The target is an acetyltransferase (GNAT) family protein from Actinomycetes.

Target sequence: MSQQPTLGITIGSLRGPEDALAFRQISEEWLTEHFQVEPEDLHALGDPQRTITDAGGDVLLARDDASGEILGAVALVAYPEDVFELAKMGVRRTARGRGIGALLVRAAIERASALGGRRLFLSTNHALTSALRLYRAAGFVSIRPDEVPVKNYYALALDRADVYLELK

Starting minibinder sequence: GVEEIKKETLETLEEMIKKYGNLKDKIEKAKEYFKKYWDEIIKEGAKTKNEILDKLEEKVKGDEDYKSLVYVFEYAIGTLN

All structures and binding outcomes here are computed predictions, not measurements.

The first trial makes the replacements E74D and N81R in the starting binder, and predicted affinity is compromised. D74, in helix 4, keeps the glutamate's hydrogen bond to target H43 and salt bridge with target R50, while position 81 makes no steady contact before or after. Binder M16 loses contact with target L42. The shorter acid may fit less well, but neither replacement is isolated.

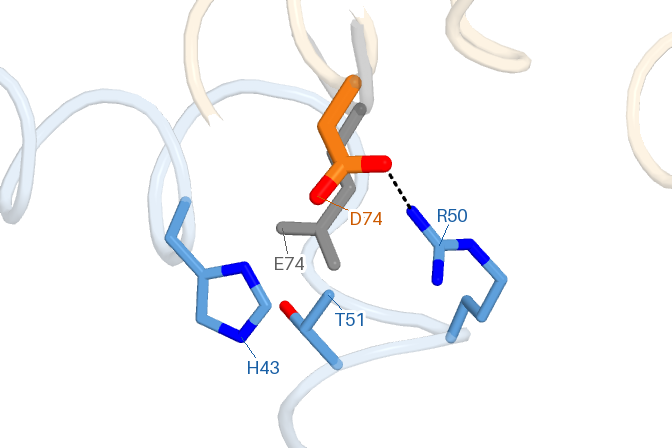
E74D beside target H43, R50 and T51, with the old side chain gray, the new one orange and target residues blue. Each close-up shows one of several predicted models, with close polar atoms joined by dashes; the text counts only contacts that most of the models share.

As a variant of the template (the best design so far, on which each trial builds), L23I with S68Y is predicted to be a weaker binder. Loop position 23 shifts from target P39 to V37, whereas position 68, in helix 4, stays against P39. Either the altered branching or the added bulk could disturb the fit around this proline.

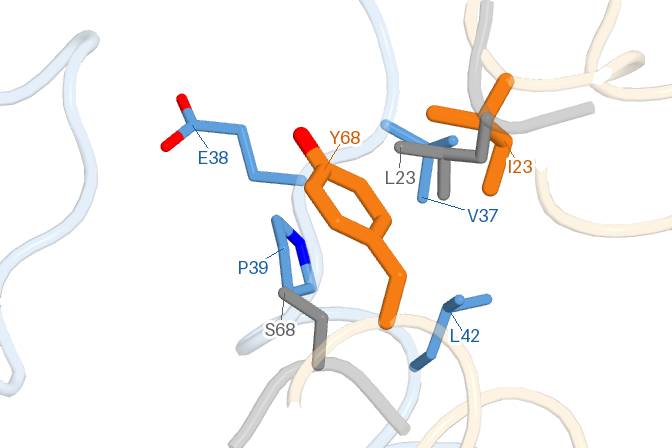
L23I and S68Y with target V37, E38, P39 and L42.

With L53Y and Y71N, the modelled hold on the target is about as firm as the template's. In helix 3, Y53 lies against target R50, which leucine only grazed. N71 loses the tyrosine's contact with target E40, retains P39 and H43, and hydrogen-bonds to the P39 backbone. Elsewhere, binder K26, E74 and T79 gain packing against target P39, H43 and R24, respectively, while M16 leaves target L42. Gains and losses may cancel.

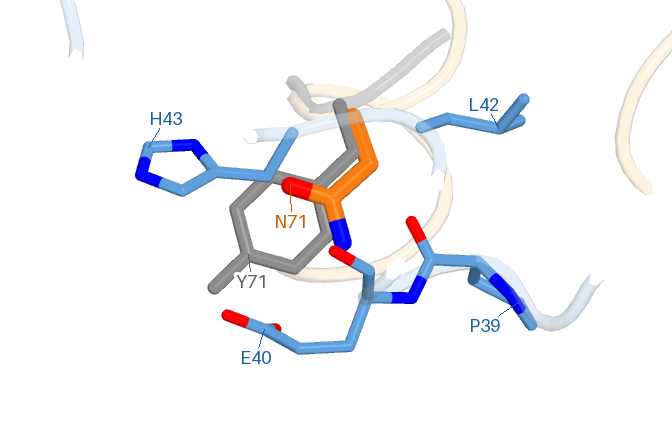
Y71N with target P39, E40, L42 and H43.

For the binder carrying Y75F, predicted association is favored over the template. The helix 4 ring still rests against target R24, L42, L45 and G46, but no longer hydrogen-bonds to E28. This largely nonpolar site seems to value the ring over the hydroxyl, whose bond may not repay the cost of shedding water. Y75F is carried forward.

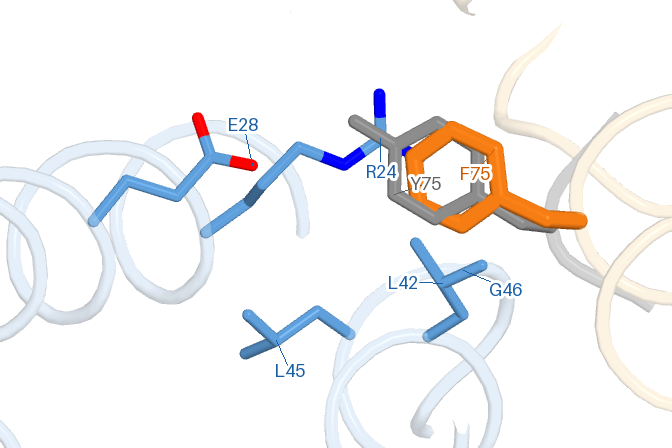
Y75F with target R24, E28, L42, L45 and G46.

Predicted affinity for E74S is severely compromised. The glutamate's hydrogen bond to target H43 and salt bridge with R50 give way to faint contact with G46 and T51. Short, uncharged serine apparently cannot stand in for an acid facing these side chains.

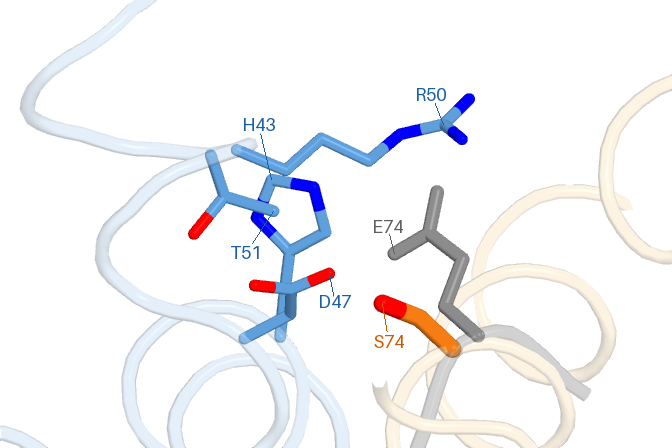
E74S with target H43, D47, R50 and T51.

The E64K variant is expected to bind about as well as the template. Neither residue at this loop position engages the target steadily, which may be why reversing the charge matters little. The template is retained.

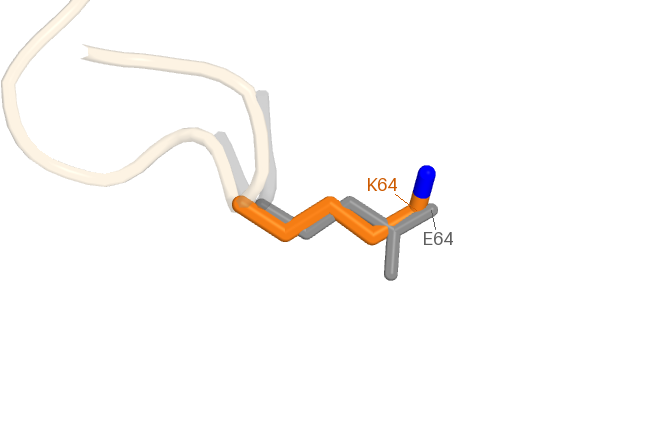
E64K, with no target residue near enough to be drawn.

Judged against the template, the F75I variant's predicted hold is far looser. Phenylalanine lay against target R24, L42, L45 and G46, but with isoleucine the complex cannot be modelled reliably, so its contacts are unknown. Since tyrosine and phenylalanine both fit, the site probably needs a broad aromatic ring, and hydrophobicity alone is insufficient.

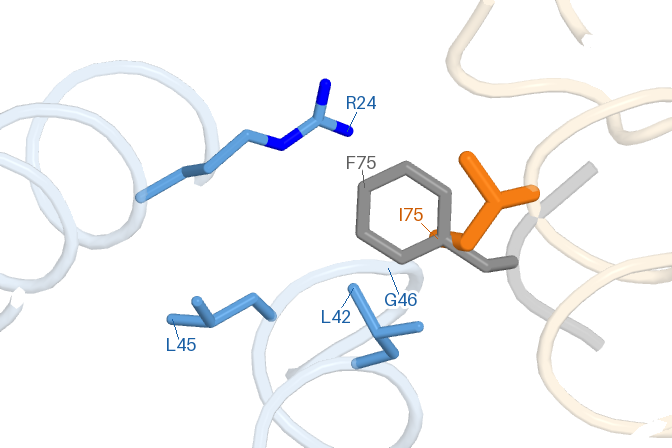
F75I with target R24, L42, L45 and G46.

For V72I, computed association is on par with the template. Both side chains at this helix 4 position only brush target L42, so the extra carbon appears to add nothing useful. Valine stays.

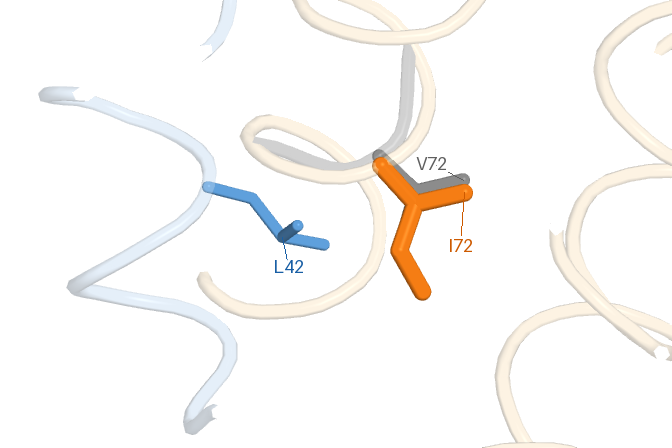
V72I with target L42.

Y20W compromises predicted affinity. The loop tyrosine hydrogen-bonds to target E28 and lies against E28, V37 and L42, whereas tryptophan keeps only V37 and L42. Its larger ring system apparently cannot present a donor to the carboxylate as the tyrosine hydroxyl does.

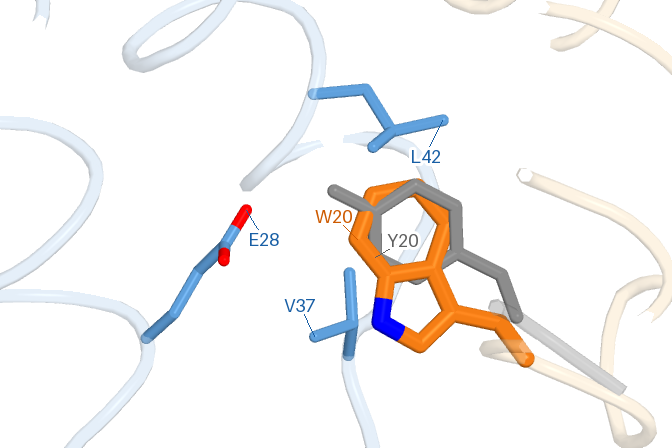
Y20W with target E28, V37 and L42.

Together, E8L and T79V give a binder predicted to be stronger than the template. Position 8, in helix 1, has no steady target contact in either form. In helix 4, T79 only skimmed target G46, but V79 settles against both G46 and R24, although binder L80 loses contact with target A20. Exchanging a hydroxyl for a methyl plausibly suits the glycine and the arginine's aliphatic stem, but L8 could contribute indirectly. Both replacements enter the template.

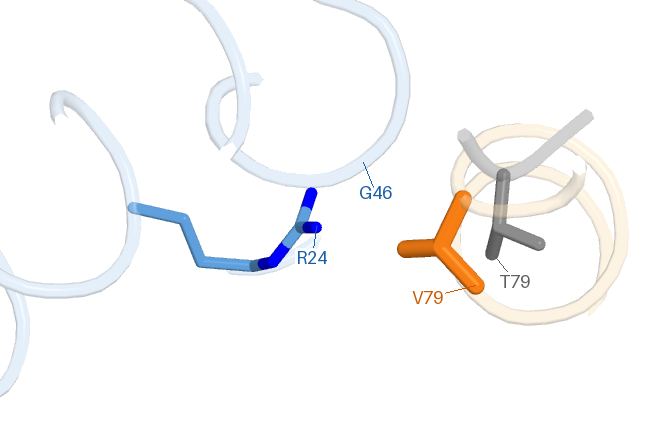
T79V with target R24 and G46.

With Y20I, the modelled hold on the target is much looser. Isoleucine retains target V37 but loses L42 and all contact with E28, and binder K19 also loses its salt bridge with E28. The penalty exceeds that of tryptophan in the earlier template, suggesting that both the ring's reach and its hydroxyl matter.

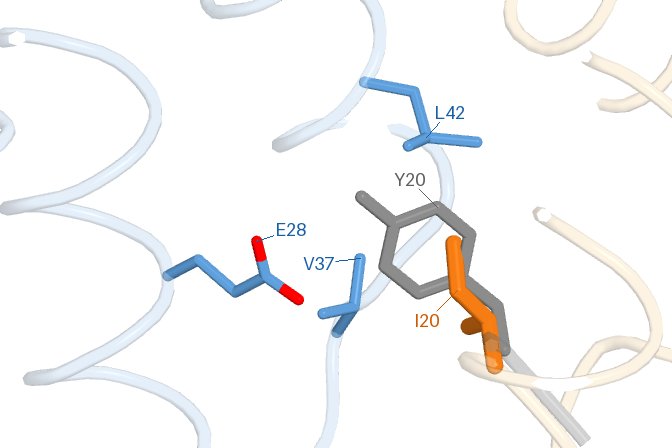
Y20I with target E28, V37 and L42.

For the binder carrying L53A, predicted association is strongly disfavored. Leucine makes only marginal contact with target R50, and alanine makes no steady contact. So small a change does not explain the outcome, though a larger side chain may support the binder's own helix packing.

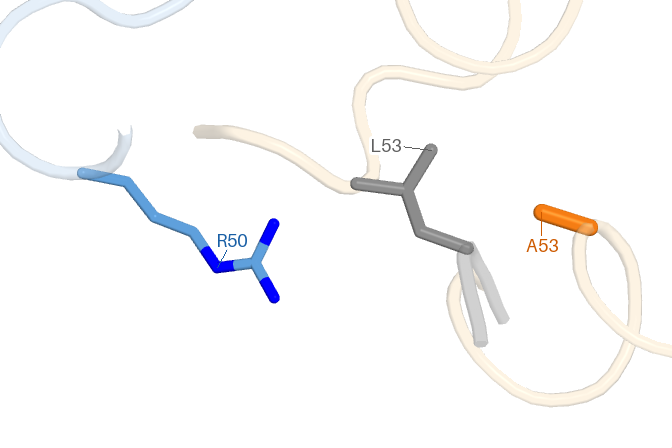
L53A with target R50.

Predicted affinity for E74S, now in the template containing L8 and V79, is compromised. Glutamate here hydrogen-bonds to target H43 and both lies against R50 and forms a salt bridge with it, while serine merely grazes H43, R50 and T51. The loss is milder than before but again points to a need for the acid.

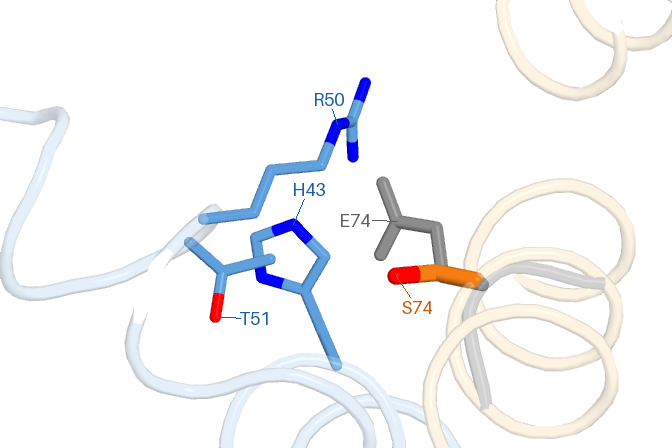
E74S with target H43, R50 and T51.

Combining N50K with E74S yields a binder predicted to be weaker than the template. Binder position 50, in helix 3, loses its faint contact with target R50. S74 now hydrogen-bonds to that arginine, but this neutral bond does not appear to replace the salt bridge and the bond to target H43.

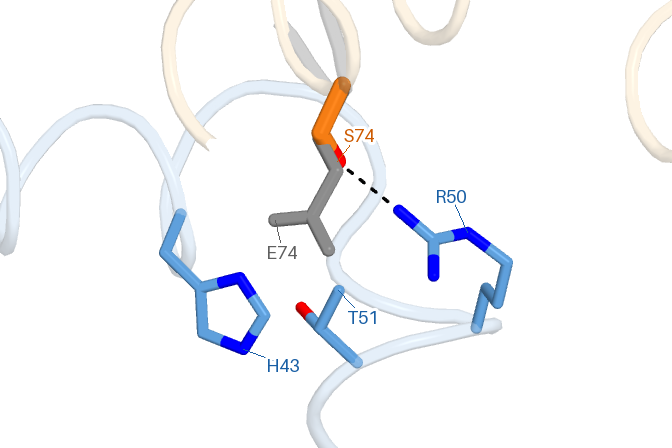
E74S, from the variant also carrying N50K, with target H43, R50 and T51.

Judged against the template, L53A with E74S has a far looser predicted hold. A53 lacks leucine's slight contact with target R50, and S74 offers that arginine a hydrogen bond in place of the glutamate's interactions with R50 and H43. Each replacement is unfavorable alone, and pairing them brings no rescue.

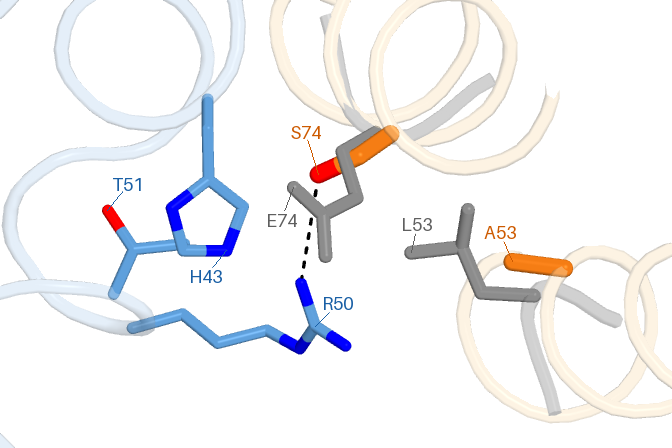
E74S and L53A with target H43, R50 and T51.

For N50K alone, computed association is strongly disfavored relative to the template. The asparagine's light contact with target R50 disappears, and lysine's positive charge may repel the arginine. The contacts do not explain why the loss is larger than when E74S accompanies it.

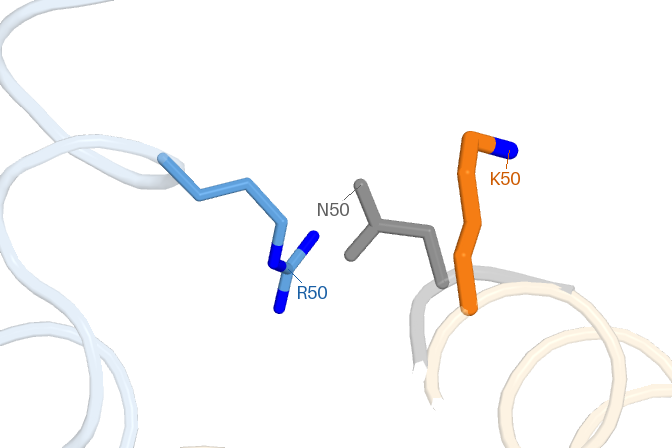
N50K with target R50.

The best design overall carries E8L, Y75F and T79V, and is predicted to bind far better than the starting binder, with a confidently modelled interface.

Final sequence: GVEEIKKLTLETLEEMIKKYGNLKDKIEKAKEYFKKYWDEIIKEGAKTKNEILDKLEEKVKGDEDYKSLVYVFEFAIGVLN

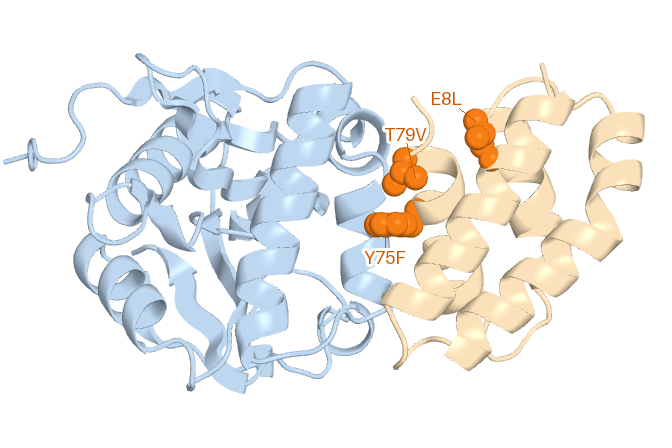
The whole final complex, with the target pale blue, the binder pale orange and side chains that differ from the start as orange spheres.

Against this target, the predictions favor an interface carried by binder helix 4 and the loop after helix 1. Position 75 needs an aromatic ring, preferably phenylalanine, against target R24, L42, L45 and G46. Valine at 79 extends that patch, although it was tested only together with L8. Position 20 favors tyrosine, which covers target V37 and L42 and hydrogen-bonds to E28, the salt-bridge partner of binder K19. Position 74 favors glutamate, facing target H43 and R50. Binder N22, L23, S68 and Y71 complete the interface along target Q36 to H43, though their individual contributions remain unresolved.

The predictions argue against isoleucine at 20 or 75, tryptophan at 20 and serine at 74. They also disfavor alanine at 53 and lysine at 50, even though the original residues there hardly meet the target. Lysine at 64 and isoleucine at 72 are tolerated but bring no predicted gain.